User: The target is a DUF4258 domain-containing protein from Chloroflexota: MFIYDTQDLLESRQRLRVSVHALREAYKEGLRGRDIVYAIFKGRVIERYPDRDRVLILGPVAKSGLPLHVVCDYTNANEIVAVTVYVPDRSVWASDQVRRQH

The starting binder is a nanobody: QVQLVESGGGLVQAGGSLRLSCAASGSVQLIIRMGWYRQAPGKQRELVAAIGNNGGLKYADSVKGRFTISRDNAKNTVYLQMNSLKPGDTAVYYCNLKQIRDLRNINYWGQGTQVTVSS

The two are predicted to dock like this:
Amino acid sequence: MFIYDTQDLLESRQRLRVSVHALREAYKEGLRGRDIVYAIFKGRVIERYPDRDRVLILGPVAKSGLPLHVVCDYTNANEIVAVTVYVPDRSVWASDQVRRQH
Amino acid sequence: QVQLVESGGGLVQAGGSLRLSCAASGSVQLIIRMGWYRQAPGKQRELVAAIGNNGGLKYADSVKGRFTISRDNAKNTVYLQMNSLKPGDTAVYYCNLKQIRDLRNINYWGQGTQVTVSS
Repeated sequence: MFIYDTQDLLESRQRLRVSVHALREAYKEGLRGRDIVYAIFKGRVIERYPDRDRVLILGPVAKSGLPLHVVCDYTNANEIVAVTVYVPDRSVWASDQVRRQH
Repeated sequence: QVQLVESGGGLVQAGGSLRLSCAASGSVQLIIRMGWYRQAPGKQRELVAAIGNNGGLKYADSVKGRFTISRDNAKNTVYLQMNSLKPGDTAVYYCNLKQIRDLRNINYWGQGTQVTVSS
């Protein structure tokens, strides 16, 4: 299923769930589940994987503005799952939105 | 919790106009969408118009070009300007607000306001 933007994503399912793995990854950055939700709410889709029902969202941490990548899965008809989160690594990303080549 | 209060309904002749208002109060953070649904007797409730957090607009085909939804974010209020009303627009109009609360999408509904379009 093609997701155009975060509005489409948030409206596509009845609930949003944050996985245990995503919570653990967020804790490594001093972040909470609420920071993941905020980043999705204020963010935008920067990569789309419609064949696997996934999107990559770039959104800010509310207090700091720190860029956060959130991988969301919408395979389940009832929920969106934030499956992992991370702060974009400059060694991998030329910017928050663009992957580095090699 | 969120409370929704609709106003602006009433009786109007065909071709006339009405403006509906819906004020949201309470815990109004993380609003995904606000909008209007309607239900005529014996029919299912249907979407009329919606406005998303990103400003995106949706309209039912039957109202495009005649109805306009807008939002005042400072007042958490949504409006539905209804022009060129037809008898087929007669229904109870319900305000809807969809919010993220405790990692769940929660829908809130107003009590409804009657719109009656006479021929």

Where do they meet?

Model: The structures and binding outcomes here all come from computer models, not measurements. Numbering runs sequentially along each chain, without an antibody scheme.

The nanobody's CDR1 and CDR2 cover a largely helical surface: Leu30 and Asn53 rest on target Phe41, Ile32 touches target Leu10, and Arg33 forms a salt bridge with target Glu11. In CDR3, Ile100 meets target Leu10 and Val37, while Leu103 and Asn105 pair backbones with target Leu16 and Gln14. Each mutant is compared with the template, the best design so far.

User: What does I32P do in CDR1?

Model: Predicted affinity is far lower. Binder Ile32 touches target Leu10 and hydrogen-bonds through its backbone to target Gln7, whereas the mutant has no reliable placement. Proline lacks an amide hydrogen and restricts the backbone, and either could disturb this loop.

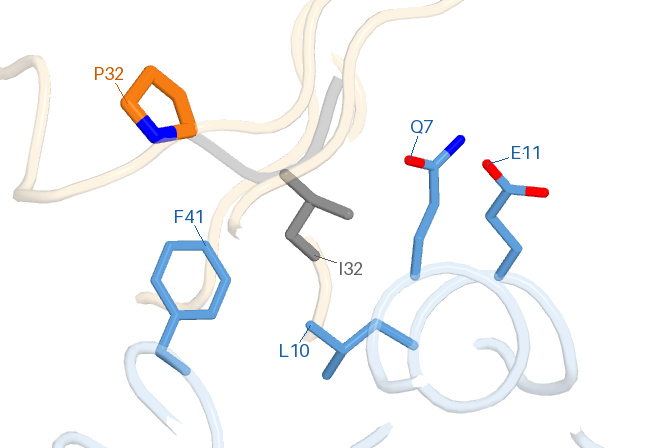
I32P, with the old side chain gray, the new one orange, and target Gln7, Leu10, Glu11 and Phe41 blue. Here and below, any dashes link polar atoms that lie close in one sampled model; only those that persist from model to model count as bonds in the text.

User: And N53S in CDR2?

Model: It underperforms in silico. Binder Asn53 lies against target Phe41, its backbone bonded to target Gln7. Serine may be too short to fill that space, though the mutant's position is too uncertain to tell.

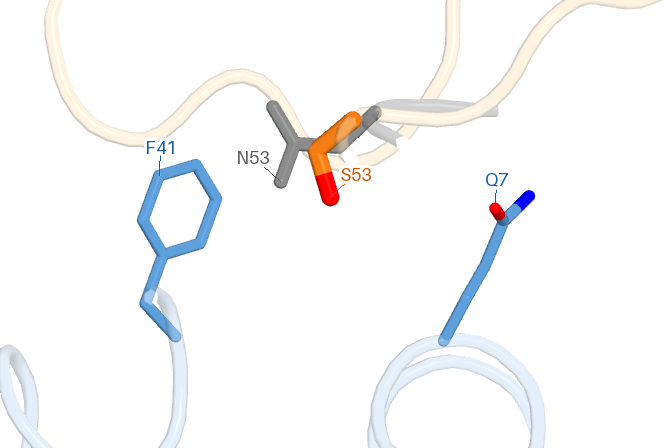
N53S beside target Gln7 and Phe41.

User: What about I100L in CDR3?

Model: The modelled interaction gets much stronger, and this becomes the template. The side chain shifts from target Leu10 and Val37 to Leu16 and Phe41. Leucine branches farther from the backbone, which probably suits this hydrophobic patch. Binder Ile32 also gains target Glu11 and Phe41, and binder Asn53 bonds to target Thr6, although both lose their backbone bonds to target Gln7.

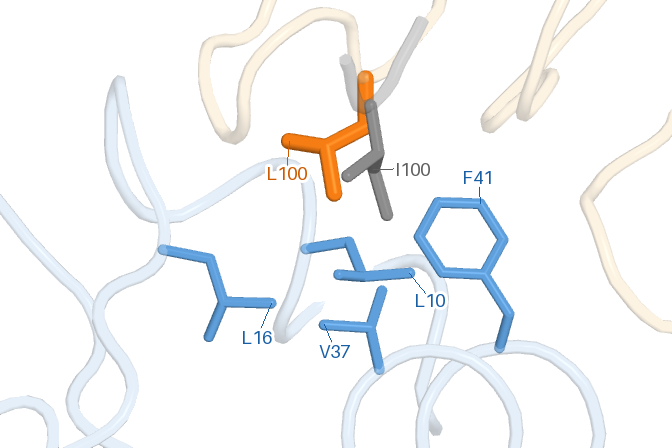
I100L among target Leu10, Leu16, Val37 and Phe41.

User: How does G52H/L103M fare?

Model: The pair is predicted to be very damaging. In the template, CDR2's Gly52 grazes target Gln7, and CDR3's Leu103 holds target Leu16 through packing and a backbone bond. The mutant cannot be placed with confidence. Histidine may crowd the interface, but neither mutation is tested alone.

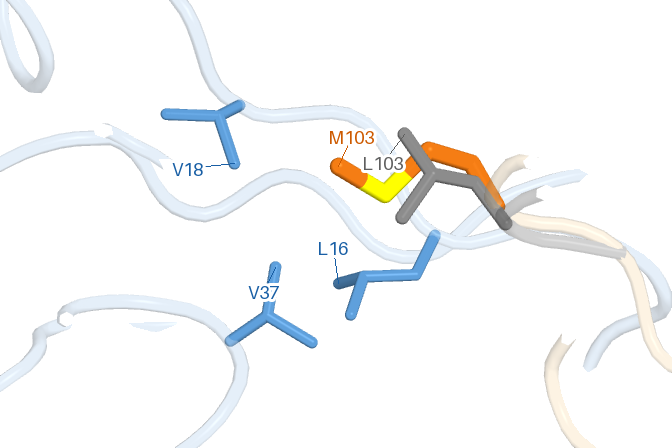
L103M near target Leu16, Val18 and Val37.

User: And R33H/K58Q?

Model: Predicted affinity is about unchanged, so the template stays. Binder His33 replaces the salt bridge to target Glu11 with a hydrogen bond, and Gln58 in CDR2 gives up lysine's bridge to target Asp8. Binder Ile32, Asn53 and Asn54 gain backbone bonds to target Gln7. Either these compensate or the bridges contribute little.

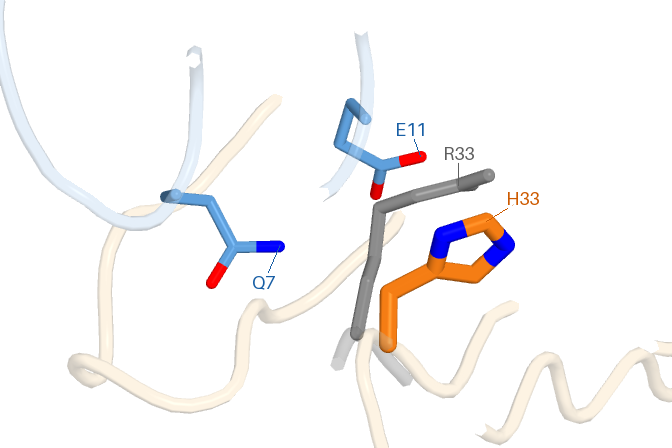
R33H beside target Gln7 and Glu11.

User: What happens with G52S/L100I?

Model: It is far inferior by the score. Binder Ser52 now presses on target Gln7, while Ile100 keeps target Phe41 but loses Leu16. Binder Ile32 also leaves target Phe41. This fits the earlier preference for leucine, though serine may share the blame.

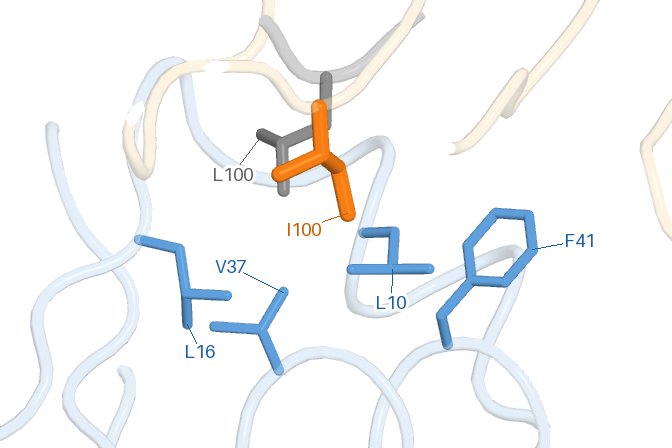
L100I among target Leu10, Leu16, Val37 and Phe41.

User: What does R33Y do?

Model: The modelled interaction gets weaker. Binder Tyr33 still lies against target Glu11, but that glutamate loses its salt bridges to binder Arg33 and Lys98, and its contact with binder Ile32. The bulky ring may unsettle its neighbours.

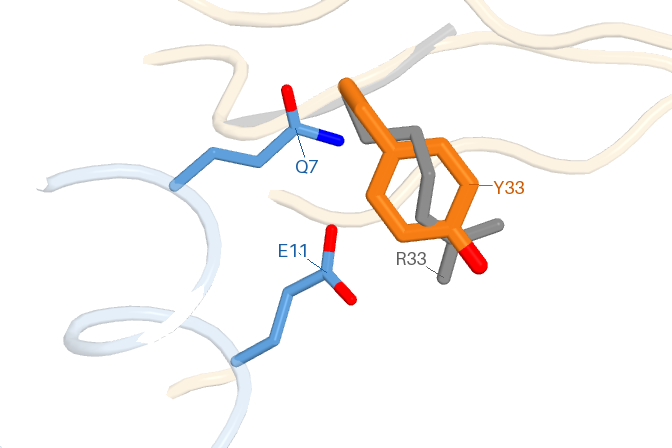
R33Y near target Gln7 and Glu11.

User: How about N53F/N105R?

Model: It outperforms the template in silico, and both mutations are carried forward. Binder Phe53 spreads across target Thr6, Gln7, Leu10 and Phe41, plausibly burying more nonpolar surface than asparagine. In CDR3, Arg105 keeps bonds to target Arg13 and Gln14, drops one to Leu10 and bonds further with Gln14. The gain cannot be assigned to either mutation alone.

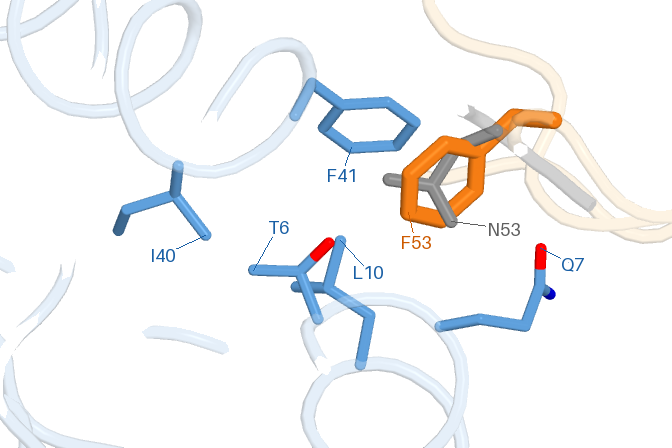
N53F among target Thr6, Gln7, Leu10, Ile40 and Phe41.

User: And L100N?

Model: Predicted affinity is much lower. Binder Asn100 still reaches target Phe41, but nearby binder Leu103 loses its packing and backbone bond with target Leu16. A polar amide probably suits this greasy patch poorly, loosening CDR3 from the target strand.

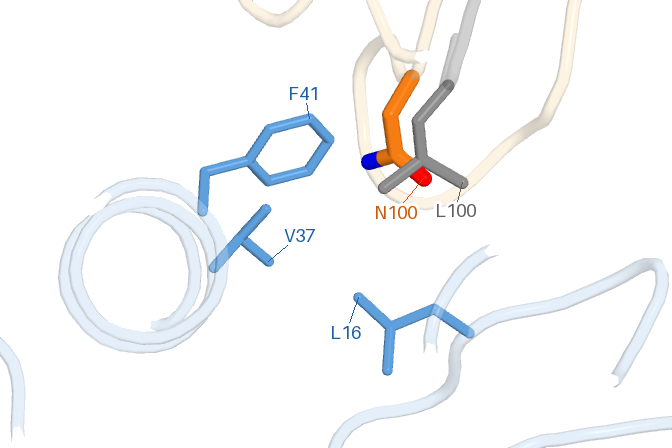
L100N near target Leu16, Val37 and Phe41.

User: What comes of I32T/R105S?

Model: This mutant underperforms badly in silico. Binder Thr32 retains target Gln7 and Phe41 but loses Glu11, while binder Ser105 keeps only the backbone pairing with target Gln14. Binder Leu100 also slips off target Phe41. Both smaller side chains seem to cover less surface, and their separate costs are unknown.

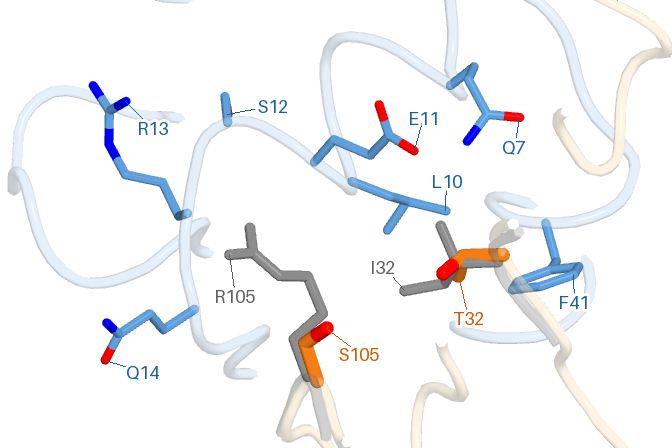
I32T/R105S with target Gln7, Glu11, Arg13, Gln14 and Phe41.

User: What about R105L?

Model: The modelled interaction gets far weaker. Binder Leu105 touches target Leu10, Gln14 and Arg15, but arginine's hydrogen bonds to target Arg13 and Gln14 disappear. Nonpolar contact apparently cannot replace them along this loop.

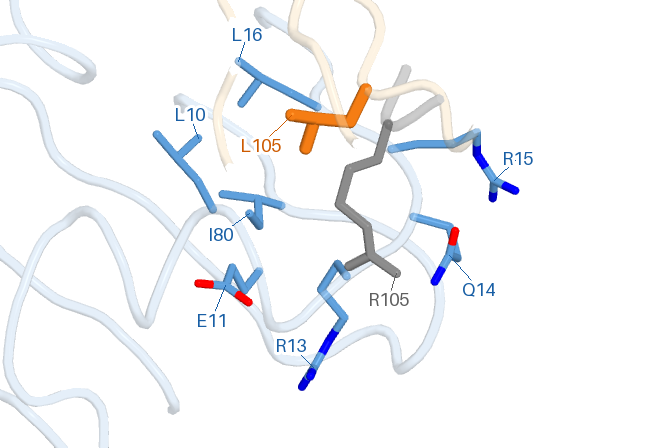
R105L near target Leu10, Arg13, Gln14 and Arg15.

User: How does I31W/N54H compare?

Model: It is inferior by the score. CDR1's Trp31, like isoleucine, only brushes target Phe41. CDR2's His54 trades a hydrogen bond to target Asp5 for bonds to target Gln7 and the backbone of Phe41 and Gly43. Meanwhile binder Phe53 loses packing against target Thr6 and Gln7, which may outweigh those gains. Either mutation could be responsible.

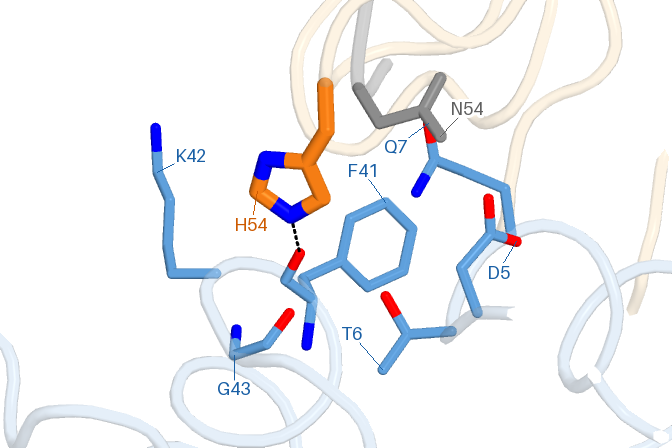
N54H with target Asp5, Thr6, Gln7, Phe41, Lys42 and Gly43.

User: And L30I in CDR1?

Model: It is predicted to be tolerated, with no clear gain, so the template stands. Either side chain rests on target Phe41. Binder Leu100 and Arg104 lose contact with target Phe41 and Arg15 respectively, at no evident cost.

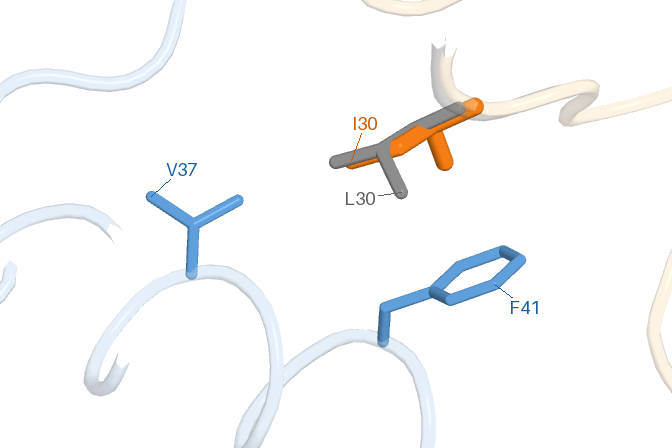
L30I beside target Val37 and Phe41.

User: What does R105Y do?

Model: Predicted affinity is lower. Binder Tyr105 lies along target Leu10, Gln14 and Arg15 and bonds to the Leu10 backbone. However, the bonds to target Arg13 and Gln14 go, as does binder Leu103's pairing with target Leu16. As with leucine, lost hydrogen bonds are a likely cause.

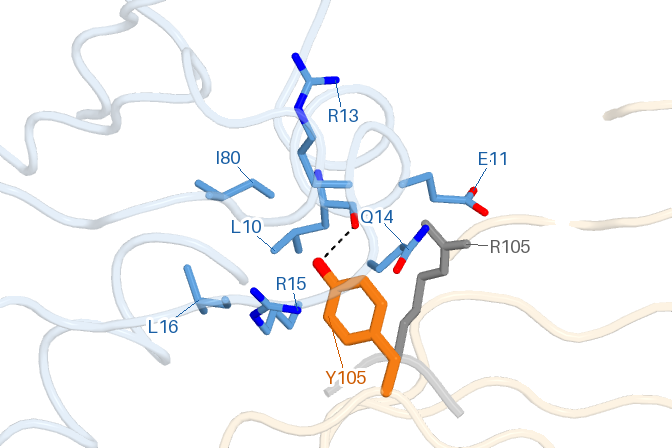
R105Y near target Leu10, Arg13, Gln14, Arg15 and Leu16.

User: How about L30I/I31F?

Model: The pair underperforms in silico. Binder Ile30 still rests on target Phe41, which binder Phe31 hardly reaches. Since L30I alone is neutral, I31F is the likelier cause, but the contacts do not show why.

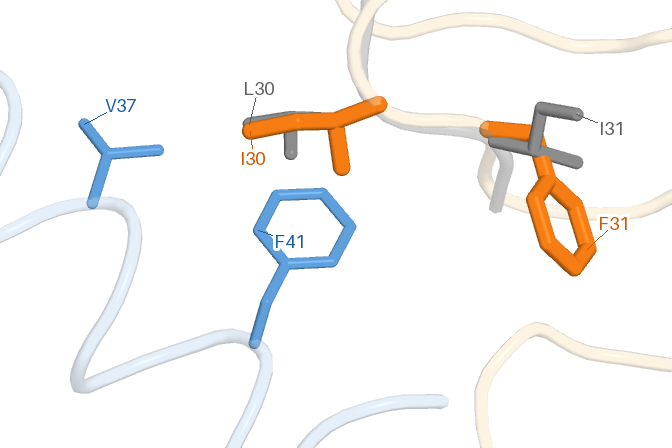
L30I/I31F beside target Val37 and Phe41.

User: And L30F?

Model: It is predicted to be advantageous and joins the template. Binder Phe30 keeps leucine's contact with target Phe41 and extends to Val37 and Tyr38. The broader ring seems to match this hydrophobic, aromatic face of the helix.

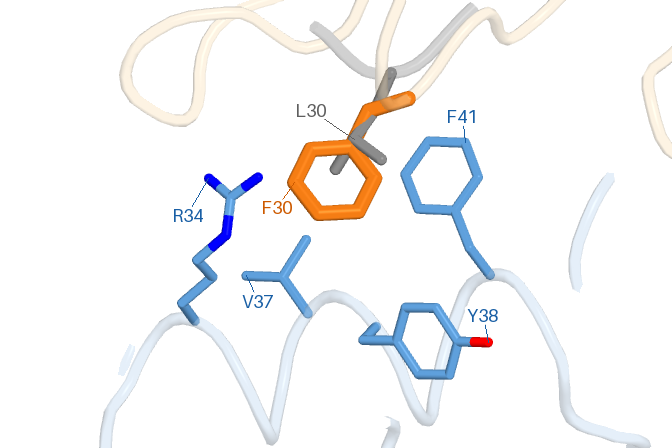
L30F with target Arg34, Val37, Tyr38 and Phe41.

User: What happens with F53I?

Model: The modelled interaction gets weaker. Binder Ile53 keeps target Gln7 and Phe41 but misses Thr6 and Leu10, and binder Asn54 lets go of target Asp5 and Gln7. Hydrophobicity alone seems insufficient without the ring's reach.

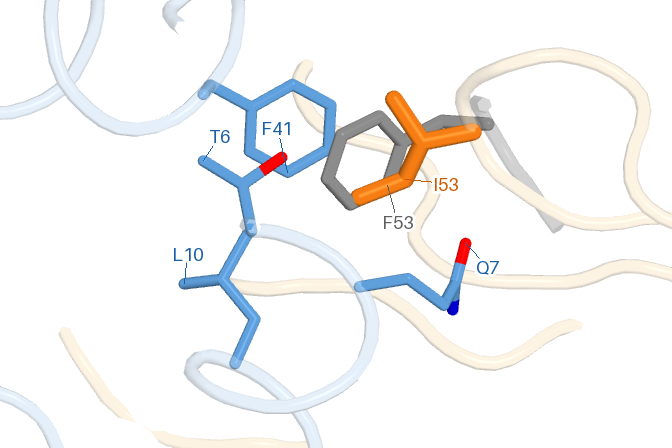
F53I among target Thr6, Gln7, Leu10 and Phe41.

User: How does R33L fare?

Model: It is about level by the score and is not kept. Binder Leu33 only skims target Gln7 and Glu11, losing arginine's salt bridge. Binder Lys58 bridges to that glutamate instead, which may compensate.

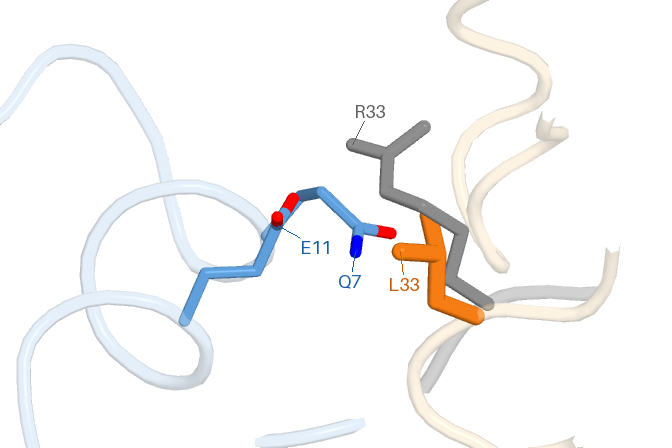
R33L beside target Gln7 and Glu11.

User: What about R104K in CDR3?

Model: Predicted affinity hardly moves, and the template stays. Both side chains are positive and make only glancing contact with target Gln14 and Arg15, so the swap probably alters little.

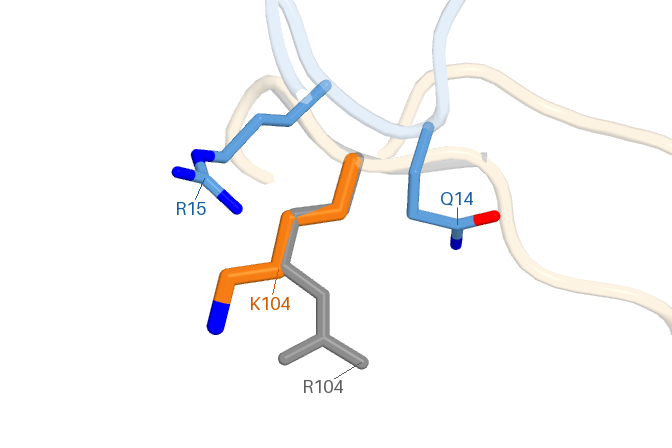
R104K near target Gln14 and Arg15.

User: Which design comes out best overall?

Model: The L30F/N53F/I100L/N105R mutant, whose predicted affinity is far higher than the starting nanobody's and whose interface is modelled with confidence.

Its sequence is: QVQLVESGGGLVQAGGSLRLSCAASGSVQFIIRMGWYRQAPGKQRELVAAIGFNGGLKYADSVKGRFTISRDNAKNTVYLQMNSLKPGDTAVYYCNLKQLRDLRRINYWGQGTQVTVSS

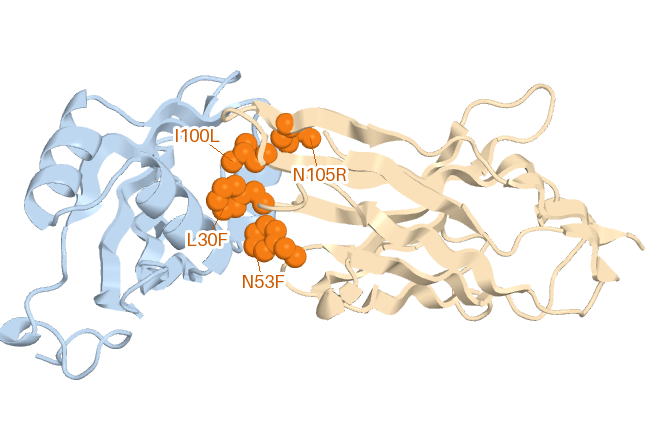
The whole final complex, with the target pale blue, the binder pale orange and the side chains changed by L30F/N53F/I100L/N105R as orange spheres.

User: What does this target want from a binder?

Model: The predictions favor well-shaped hydrophobic side chains around target Phe41: phenylalanine at binder position 30 to reach target Val37 and Tyr38, phenylalanine at 53 to cover target Thr6, Gln7 and Leu10, leucine at 100, and the original isoleucine at 32. They also favor hydrogen bonds along target Arg13 to Leu16, supplied by the backbone of binder Leu103 and by the long, polar Arg105. Binder position 33 can do without its salt bridge, and 104 accepts lysine.

In the binder, they disfavor proline at 32, tyrosine at 33, serine or isoleucine at 53, isoleucine or asparagine at 100, and leucine or tyrosine at 105. Aromatics at 31 and replacements for Gly52 also look unfavorable, though that evidence comes only from paired mutations.